# Mutations in an antibody Fv designed against HybG

The target was hydrogenase maturation factor HybG from *Kluyvera ascorbata*.

Target sequence: MCIGVPGKIVAVGESIHEPAWVEINAIKRQINLSLVCENSPQELLGCWVLVHVGFAMSIIDEDEAGNIMEILKKISGEAIIP

Starting heavy chain (HC) and light chain (LC), each numbered sequentially: VH: QVQLKQSGPGLVQPSQSLSITCTVSGFSLTEDDVHWVRQSPGKGLEWLGVISYSGNTAYNTPFTSRLSINKDNSKSQVFFKMNSLQSNDTAIYYCAREIIKGMPIIDYWGQGTLVTVSA VL: DILLTQSPVILSVSPGERVSFSCRASQSVDQSLHWYQQRTNGSPRLLIKYSSTLESGIPSRFSGSGSGTDFTLSINSVESEDIADYYCQQDYDGVFTFGAGTKLELK

The two are predicted to dock like this:
Amino acid sequence: MCIGVPGKIVAVGESIHEPAWVEINAIKRQINLSLVCENSPQELLGCWVLVHVGFAMSIIDEDEAGNIMEILKKISGEAIIP
Amino acid sequence: QVQLKQSGPGLVQPSQSLSITCTVSGFSLTEDDVHWVRQSPGKGLEWLGVISYSGNTAYNTPFTSRLSINKDNSKSQVFFKMNSLQSNDTAIYYCAREIIKGMPIIDYWGQGTLVTVSA
Amino acid sequence: DILLTQSPVILSVSPGERVSFSCRASQSVDQSLHWYQQRTNGSPRLLIKYSSTLESGIPSRFSGSGSGTDFTLSINSVESEDIADYYCQQDYDGVFTFGAGTKLELK
């Protein structure tokens, strides 16, 4: 089973073709929004997503993100970086 | 105008702890991140860790057991604490702002704090 | 960790000359490579971000290029105030690393 890592979208470009960033445990990583962006990347700013292999796989709410982070910490220890 | 002002230089005896306060102005600790980096003749510039705008922390692997970064958003202060210093921890310690909006980047650095660990 | 190798260790030039600084990454960092200047007794100063974007307030004689593993910082006409150490830095993988630096000095 592939488990995505929760992250919060903290910066986006004007279009999906420009870089976007997700924050995972204080670390900023570039992320591809093509699988979850319906209209413009600005709509995703501040949203929580599941991150896998540099892609945002799905949009989740903050409670789901917290629960998943708790589970992942118990499985692998403290810092989870995708 | 963005500024990061660090507390003054320290002479630390072996096995003691180092504490540095970074007081920021021109930006909010609730919007941007603060990193810690040290510079020594042996290892050059070495990233130590970060405290994010939301209060989360990440530490470079060699320092996870002895480094703690905290902040007080209302006082615009970031607190760096490192335990169990040895002579090879002698370095200039910097705090630095990472602006988050746009493309995240470390753009402003404090004046540095020279820390000498006595023999 | 991603290792950044800067060359040469020292550049000795006369004012007005063009100089180039090399930074090579041990693996691709795409364009997440940044350049800093550090004058004697000073703090690092951001020059170039994301390989080629000039930071606001930096003289246009500075430029940057590259992607992946090979990056270059250039000064098209060196001035005496450019005497400093120059460092590359990457933040591609969330573990920040710096090159060892190149010293620019006047002949």
């Amino acid at each position: 089973m592939c488990i995505g890592v929760p992250g919060k979208i903290v910066a986006v470009g004007e279009s999906i073709h420009e870089p976007a960033w997700v924050e995972i445990n204080a670390i900023k990583r570039q992320i591809n929004l093509s699988l979850v962006c319906e209209n413009s990347p600005q709509e995703l700013l501040g949203c929580w997503v599941l991150v896998h292999v540099g892609f945002a796989m799905s949009i989740i709410d903050e409670d789901e993100a917290g629960n998943i982070m708790e589970i992942l910490k118990k499985i692998s220890g403290e810092a989870i970086i995708p | 105008q963005v500024q990061l002002k660090q507390s003054g230089p320290g002479l630390v005896q072996p096995s003691q702890s180092l504490s540095i306060t970074c007081t920021v102005s021109g930006f909010s600790l609730t919007e941007d991140d603060v990193h810690w980096v040290r510079q020594s003749p042996g290892k050059g510039l070495e990233w130590l860790g970060v405290i994010s705008y939301s209060g989360n922390t990440a530490y470079n692997t060699p320092f996870t057991s002895r480094l703690s970064i905290n902040k007080d958003n209302s006082k615009s202060q970031v607190f760096f604490k490192m335990n169990s210093l040895q002579s090879n921890d002698t370095a200039i310690y910097y705090c630095a702002r990472e602006i988050i909006k746009g493309m995240p980047i470390i753009d402003y650095w404090g004046q540095g704090t020279l820390v000498t660990v006595s023999a | 960790d991603i290792l950044l190798t800067q060359s040469p260790v020292i550049l000795s030039v006369s004012p007005g000359e063009r100089v180039s600084f090399s930074c090579r990454a041990s693996q691709s960092v795409d364009q997440s490579l940044h350049w800093y200047q550090q004058r004697t007794n000073g703090s690092p100063r951001l020059l170039i971000k994301y390989s080629s974007t000039l930071e606001s307030g930096i003289p246009s004689r500075f430029s940057g290029s590259g992607s992946g593993t090979d990056f270059t910082l250039s000064i098209n006409s060196v001035e005496s105030e450019d005497i400093a150490d120059y460092y590359c830095q990457q933040d591609y993988d969330g573990v920040f690393t710096f090159g060892a630096g190149t010293k620019l000095e006047l002949k």

All structures and effects on binding were computed by a predictive model, and none was measured.

## 1. HC I99A / LC F96Y

The HC I99A / LC F96Y mutant was compared with the starting design, and its predicted binding was equivalent. HC position 99 had no stable target contact as either isoleucine or alanine. LC Phe96 had none either, and Tyr96 only grazed target Ile27 and Lys28. The starting design was retained.

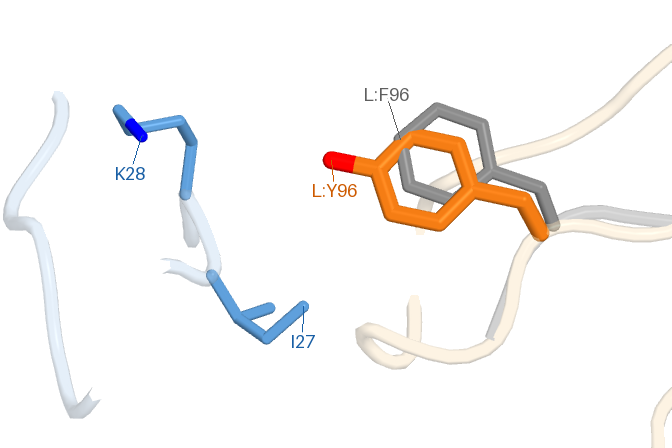
LC F96Y with target Ile27 and Lys28; close-ups show old side chains in gray, new ones in orange and target residues in blue. Dashes in these pictures mark polar contacts in a single prediction; the text follows the consensus of the predictions, so the two can differ.

## 2. HC E98D

For HC E98D, the model expected binding to fall. Glu98 in CDR-H3 had only brushed target Lys28, whereas the shorter Asp98 formed a salt bridge with it, and LC Tyr92 gained packing against target Gln30. These added contacts did not explain the decline. The mutation was discarded.

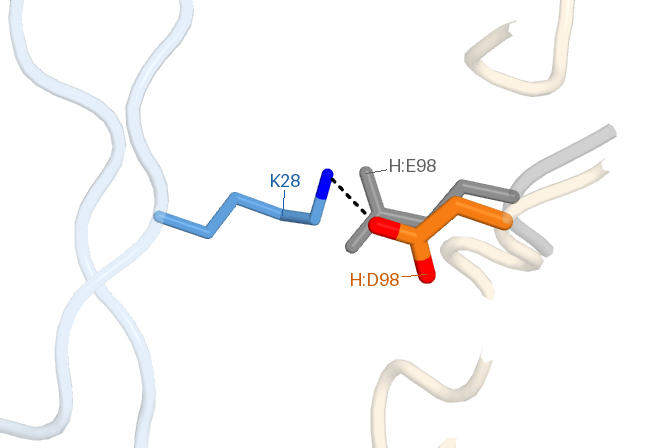
HC E98D with target Lys28.

## 3. LC V95P

With LC V95P applied, contact with the target was predicted to strengthen. Neither valine nor proline made a lasting target contact at this CDR-L3 position. Proline restricts the backbone and may have steadied the loop in a useful shape. This mutant became the best design so far.

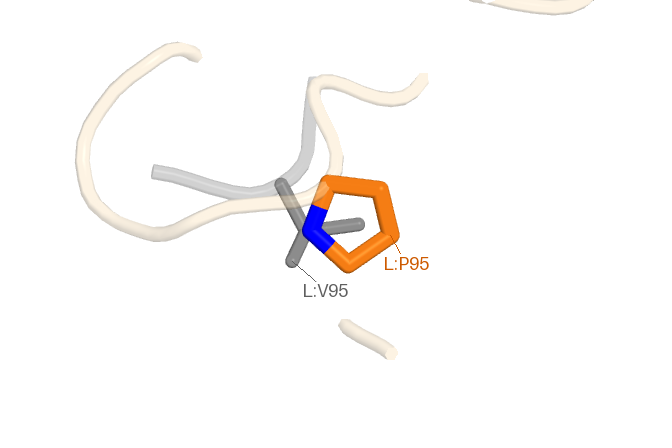
LC V95P, with no target residue near enough to be drawn.

## 4. HC G102M

Relative to the best design so far, HC G102M did not alter the modelled association with the target. Like glycine, methionine lay only at the fringe of target Ala11 and Trp21, so its extra bulk apparently found no surface to cover. It was not kept.

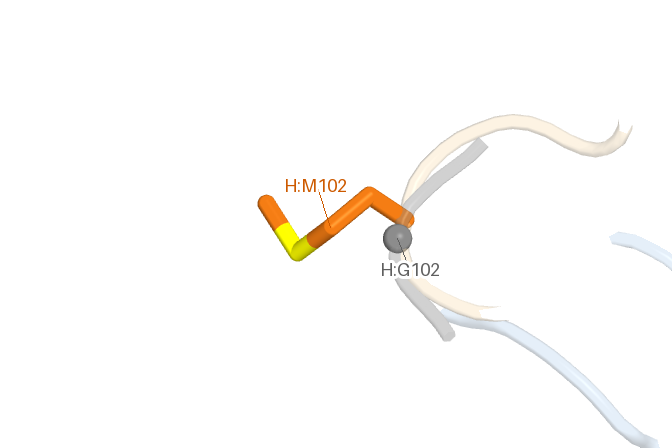
HC G102M, with no target residue close enough to be shown.

## 5. HC D33N/Y53S/T57I

With HC D33N/Y53S/T57I, the Fv was predicted to bind far worse. Asp33 in CDR-H1 had formed a salt bridge with target Lys28, despite lying near the like-charged target Glu23. In CDR-H2, Tyr53 had packed against target Val10, and Thr57 had skimmed target Asn25 and Ala26. The mutant could not be placed reliably on the target and was dropped. Losing both a charge pair and a large packing group was a plausible cause, but the mutations were not separated.

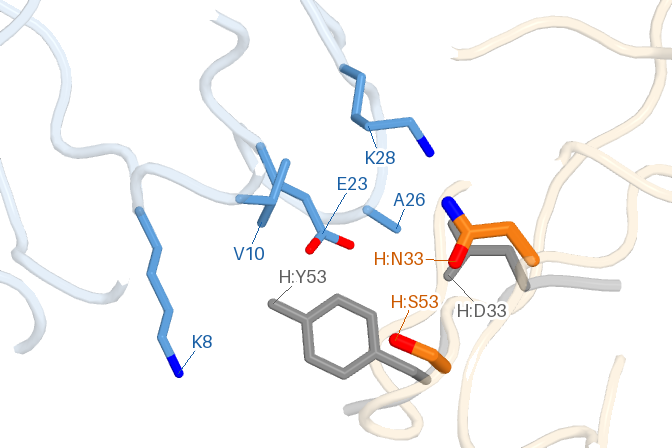
HC D33N/Y53S with target Lys8, Val10, Glu23, Ala26 and Lys28.

## 6. HC P104S

The HC P104S mutant bound much more weakly in the prediction. Pro104 in CDR-H3 had rested against target Ala11, Trp21 and Lys28, whereas serine retained only Trp21. HC Tyr53 gained packing with Lys28, but this did not compensate. The proline ring probably supplied both nonpolar surface and loop rigidity, and it was retained.

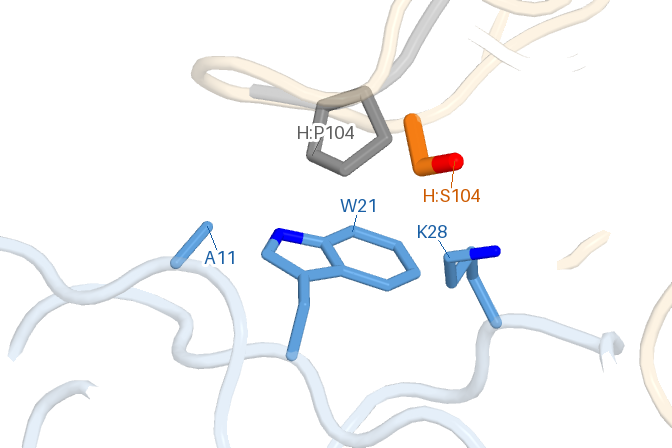
HC P104S with target Ala11, Trp21 and Lys28.

## 7. HC S52W/Y53R/I100P

Against the best design so far, the computed binding of HC S52W/Y53R/I100P was judged far worse. Ser52 had packed against target Ala26, Tyr53 against target Val10, and Ile100 against both Val10 and target Lys28. No dependable binding pose emerged. Tryptophan may have crowded a small site, arginine brought positive charge near Lys28, and proline may have distorted CDR-H3. None was carried forward.

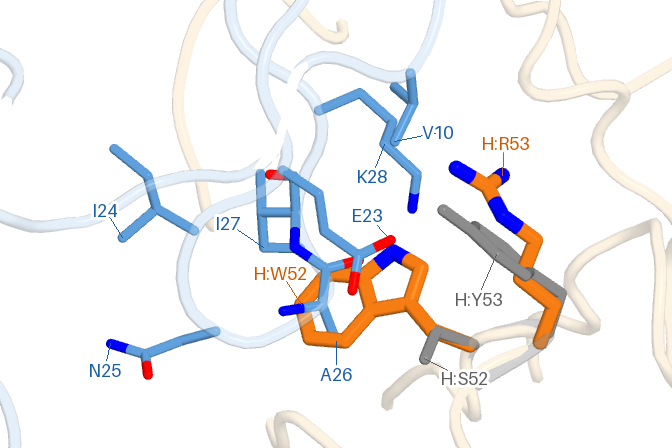
HC S52W/Y53R, laid onto the earlier design's pose, with target Val10 and Glu23 through Lys28.

## 8. HC Y53H/I100K

For HC Y53H/I100K, the model expected binding to fall sharply. Both residues that had covered target Val10 became more polar, and the position of the Fv on the target became uncertain. Lysine at 100 may also have repelled target Lys28, against which isoleucine had packed. The pair was rejected.

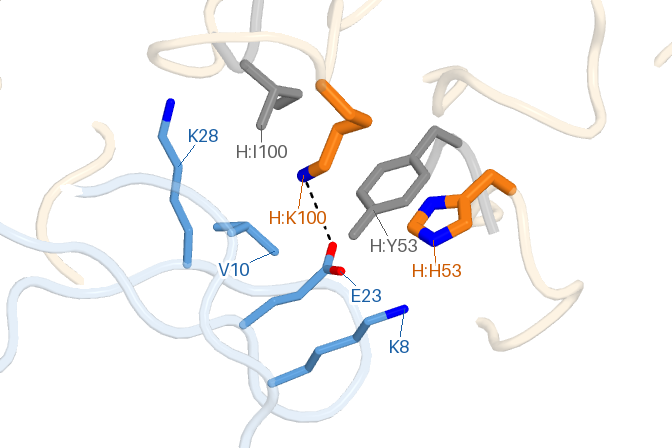
HC Y53H/I100K with target Lys8, Val10, Glu23 and Lys28.

## 9. HC I100E/G102T

When HC I100E/G102T was applied, predicted binding weakened greatly. Glu100 packed against target Lys28 and formed a salt bridge with it, but lost the isoleucine's contact with target Val10. HC Tyr53 also left Val10, and HC Pro104 left target Ala11. Thr102, like glycine, remained marginal to target Ala11 and Trp21, making Glu100 the likelier cause. A charge pair apparently could not replace nonpolar packing here, and the mutant was set aside.

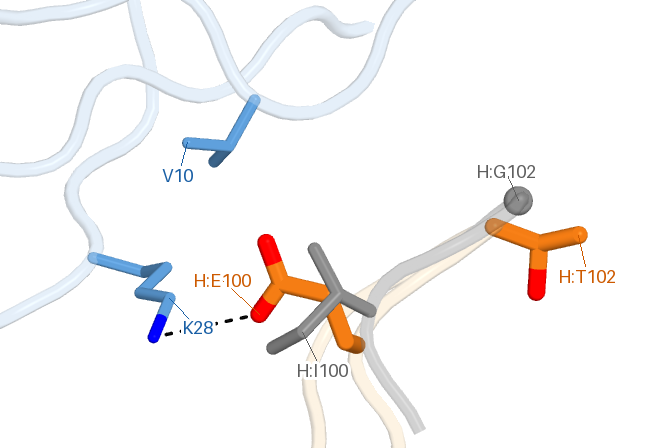
HC I100E/G102T with target Val10 and Lys28.

## 10. HC A58N / LC F96Y

Relative to the best design so far, HC A58N / LC F96Y strengthened the predicted association. HC Asn58 kept the alanine's packing against target Ile27, and its amide added a hydrogen bond to the backbone of target Asn25. LC Tyr96 packed against Ile27, as Phe96 had in the preceding design, and HC Glu98 gained a salt bridge with target Lys28. The hydrogen bond was a plausible contributor, although A58N was not tested alone. Both mutations were carried forward.

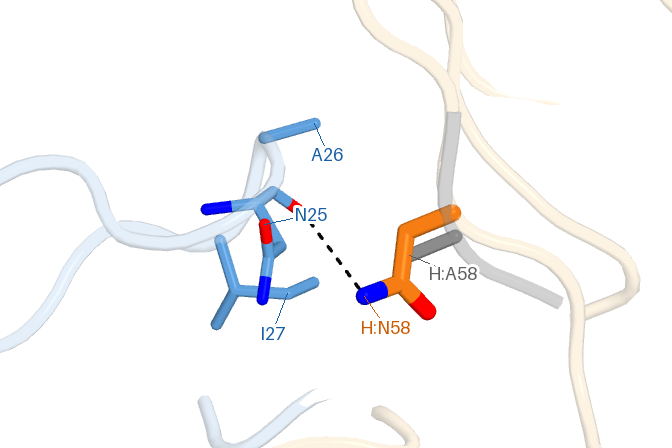
HC A58N with target Asn25, Ala26 and Ile27.

## 11. HC N56H/M103I

With HC N56H/M103I, the Fv was expected to bind far worse. Asn56 had lightly touched target Glu23 and Ala26, while histidine reached only Ala26. Ile103 packed against target Trp21, as methionine had, but HC Pro104 lost target Ala11. These modest changes did not readily explain so large a drop, though branched isoleucine may have fitted the indole less well than flexible methionine. Neither mutation was kept.

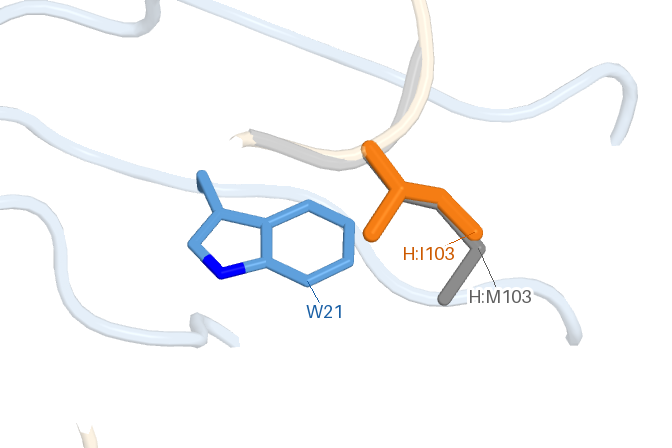
HC M103I with target Trp21.

## 12. LC Y96W

The LC Y96W mutant bound less well in the model. Tryptophan still packed against target Ile27, but the salt bridge between HC Glu98 and target Lys28 disappeared. The larger ring may have disturbed its neighbours without adding useful contact. Tyrosine was retained.

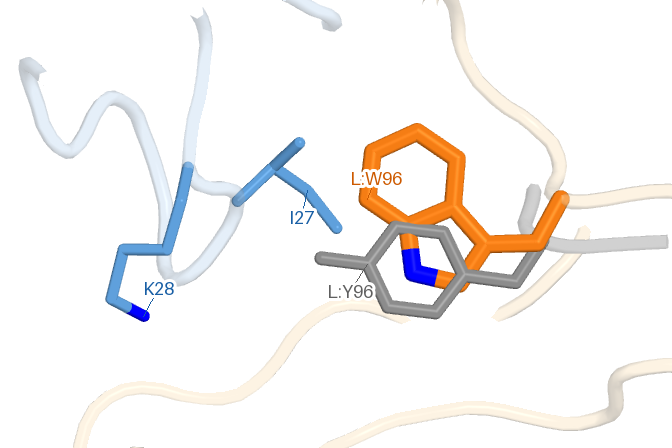
LC Y96W with target Ile27 and Lys28.

## 13. HC Y53L/T57M/G102T

HC Y53L/T57M/G102T was compared with the best design so far, and its predicted binding was better. Leu53 exchanged the tyrosine's packing against target Val10 for light contact with target Val10, Glu23 and Lys28. Met57 remained peripheral to target Asn25 and Ala26, as did Thr102 to target Ala11 and Trp21.

The gains lay nearby: HC Ser52 and Asn56 each formed a hydrogen bond with Glu23, and Asn56 packed against Ala26. A resettling of CDR-H2 may thus have outweighed the loss of the HC Glu98 salt bridge, HC Pro104 packing against Ala11, and an LC Ser32 hydrogen bond to target Gln30. No single mutation could be credited, and all three were carried forward.

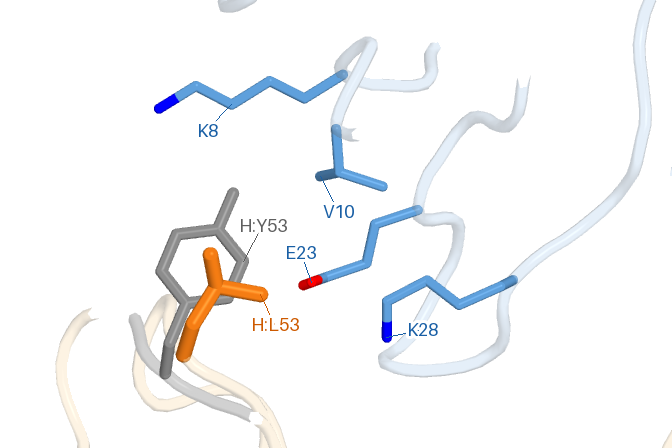
HC Y53L with target Lys8, Val10, Glu23 and Lys28.

## 14. LC G94K/Y96V

For LC G94K/Y96V, the model expected a steep fall in binding. Gly94 had grazed target Ile27, whereas lysine packed against target Ile81. Val96 lost the tyrosine's contact with Ile27, and HC Val50 lost target Ala26. HC Ser54 gained a hydrogen bond to target Glu23, but uncovering hydrophobic Ile27 probably cost more. The mutant was discarded.

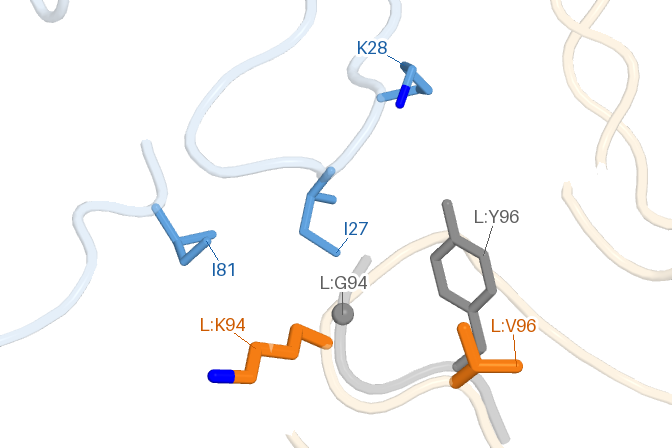
LC G94K/Y96V with target Ile27, Lys28 and Ile81.

## 15. LC Y96F

With LC Y96F applied, predicted binding was essentially unchanged. Phenylalanine preserved the packing against target Ile27, although HC Val50 lost target Ala26 and HC Met103 lost target Trp21. The ring therefore seemed to matter more than the hydroxyl, pointing to HC Asn58 as the likelier source of the gain in mutant 10. Tyr96 stayed.

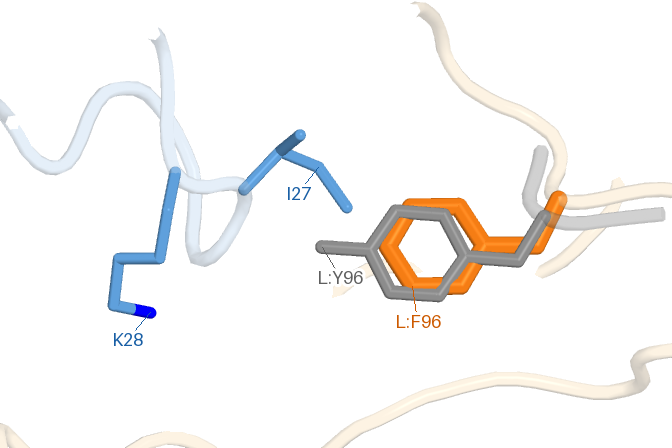
LC Y96F with target Ile27 and Lys28.

## 16. HC L53F / LC Y92T

Relative to the best design so far, HC L53F / LC Y92T left the computed association about the same. HC Phe53 restored packing against target Val10. LC Tyr92 had only brushed target Arg29, and threonine was similarly marginal to target Lys28 and Arg29. HC Ser54 gained a hydrogen bond to target Glu23, and LC Asp93 packed against Arg29. The added contacts brought no net benefit, and the pair was not adopted.

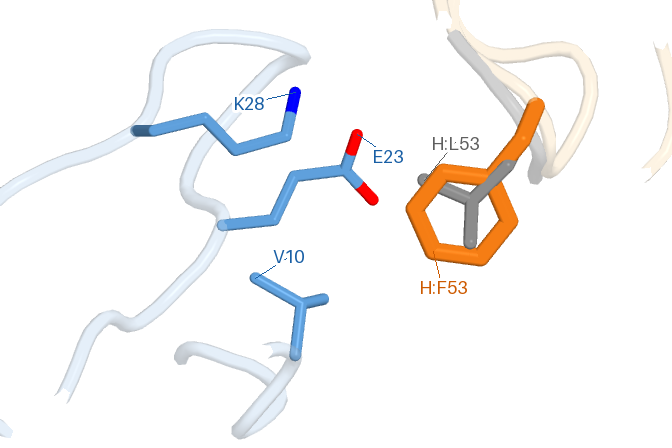
HC L53F with target Val10, Glu23 and Lys28.

## 17. HC N58I/M103E / LC G94V

With HC N58I/M103E / LC G94V, the Fv was predicted to bind much worse. HC Ile58 packed against target Asn25 and Ile81, losing the asparagine's backbone hydrogen bond and its contact with target Ile27. HC Glu103 still met target Trp21, but placed a charge against the aromatic ring. LC Val94 packed against Ile27 and Ile81, where glycine had only grazed Ile27.

HC Trp47, Val50 and Asn56 lost contacts with target Ile27, Ala26 and Glu23, respectively. New hydrogen bonds from HC Ser54 to Glu23 and from LC Tyr92 to target Arg29, the latter involving backbone, did not compensate. The fit around the Asn25–Ile27 segment appeared disrupted, and the mutant was dropped.

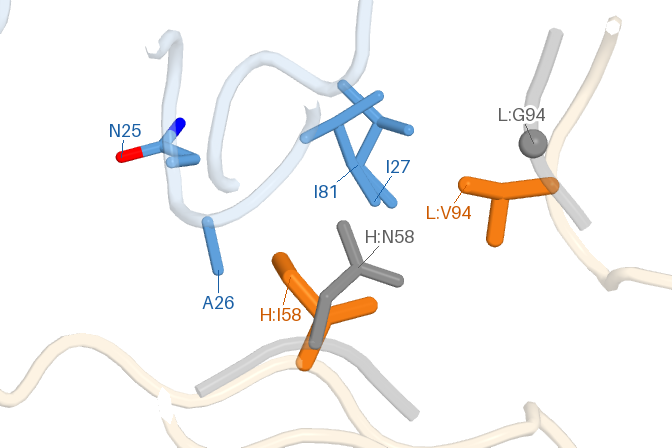
HC N58I / LC G94V with target Asn25, Ala26, Ile27 and Ile81.

## 18. HC L53I/S54K

The HC L53I/S54K mutant bound more weakly in the prediction. Ile53 lost the leucine's light target contacts, and Lys54 approached the like-charged target Lys8 instead of target Glu23. HC Ser52 and Asn56 lost their hydrogen bonds to Glu23, and Asn56 left target Ala26. These losses probably outweighed the packing and salt bridge that HC Glu98 gained with target Lys28. Neither mutation was kept.

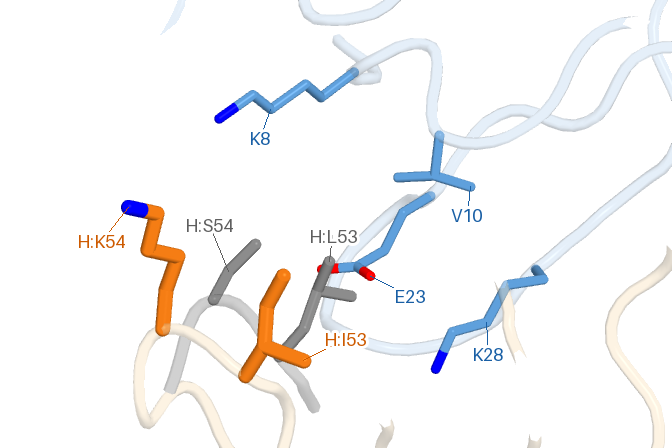
HC L53I/S54K with target Lys8, Val10, Glu23 and Lys28.

## Final design and preferences of the target

Mutant 13 was the best design overall, carrying HC Y53L/T57M/A58N/G102T and LC V95P/F96Y. Its interface was modelled with confidence, and its predicted binding was far better than that of the starting design.

Final sequences: VH: QVQLKQSGPGLVQPSQSLSITCTVSGFSLTEDDVHWVRQSPGKGLEWLGVISLSGNMNYNTPFTSRLSINKDNSKSQVFFKMNSLQSNDTAIYYCAREIIKTMPIIDYWGQGTLVTVSA VL: DILLTQSPVILSVSPGERVSFSCRASQSVDQSLHWYQQRTNGSPRLLIKYSSTLESGIPSRFSGSGSGTDFTLSINSVESEDIADYYCQQDYDGPYTFGAGTKLELK

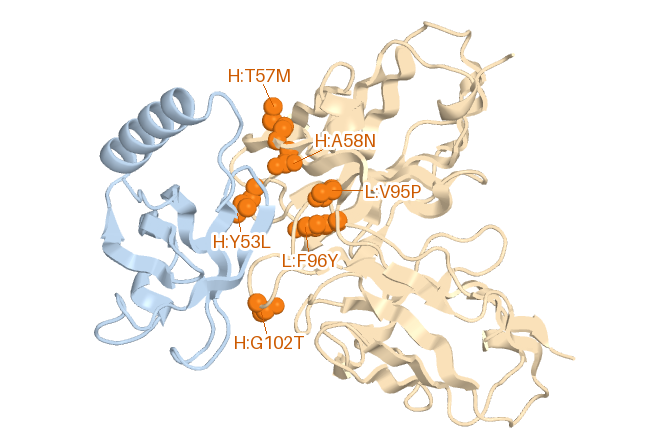
The final complex, with the target in pale blue, the Fv in pale orange and side chains that differ from the start as orange spheres.

On the target's strands, the predictions favored nonpolar cover: HC Ile100 against Val10 and Lys28, HC Pro104 against Trp21 and Lys28, and HC Met103 and LC Tyr50 against Trp21. Target Ile27 was covered by framework HC Trp47 and by LC position 96, where tyrosine or phenylalanine suited it best. Proline was favored at neighbouring LC position 95.

Around the target's Asn25–Ala26 loop, the predictions favored compact side chains, mostly polar. HC Ser52 and Asn56 hydrogen-bonded to target Glu23 and, with HC Val50, packed against Ala26, while HC Asn58 engaged the Asn25 backbone. HC Asp33 and LC Asp93 paired with target Lys28 and Arg29, respectively.

The predictions disfavored serine at HC 104, aspartate at HC 98 and tryptophan at LC 96. Evidence from combined mutations also argued against charge at HC 100 or 103, lysine at HC 54, bulk at HC 52 or LC 94, and valine at LC 96. An extra salt bridge to Lys28 was no reliable route to better predicted binding, particularly when it came at the expense of nonpolar packing or the hydrogen bonds to Glu23.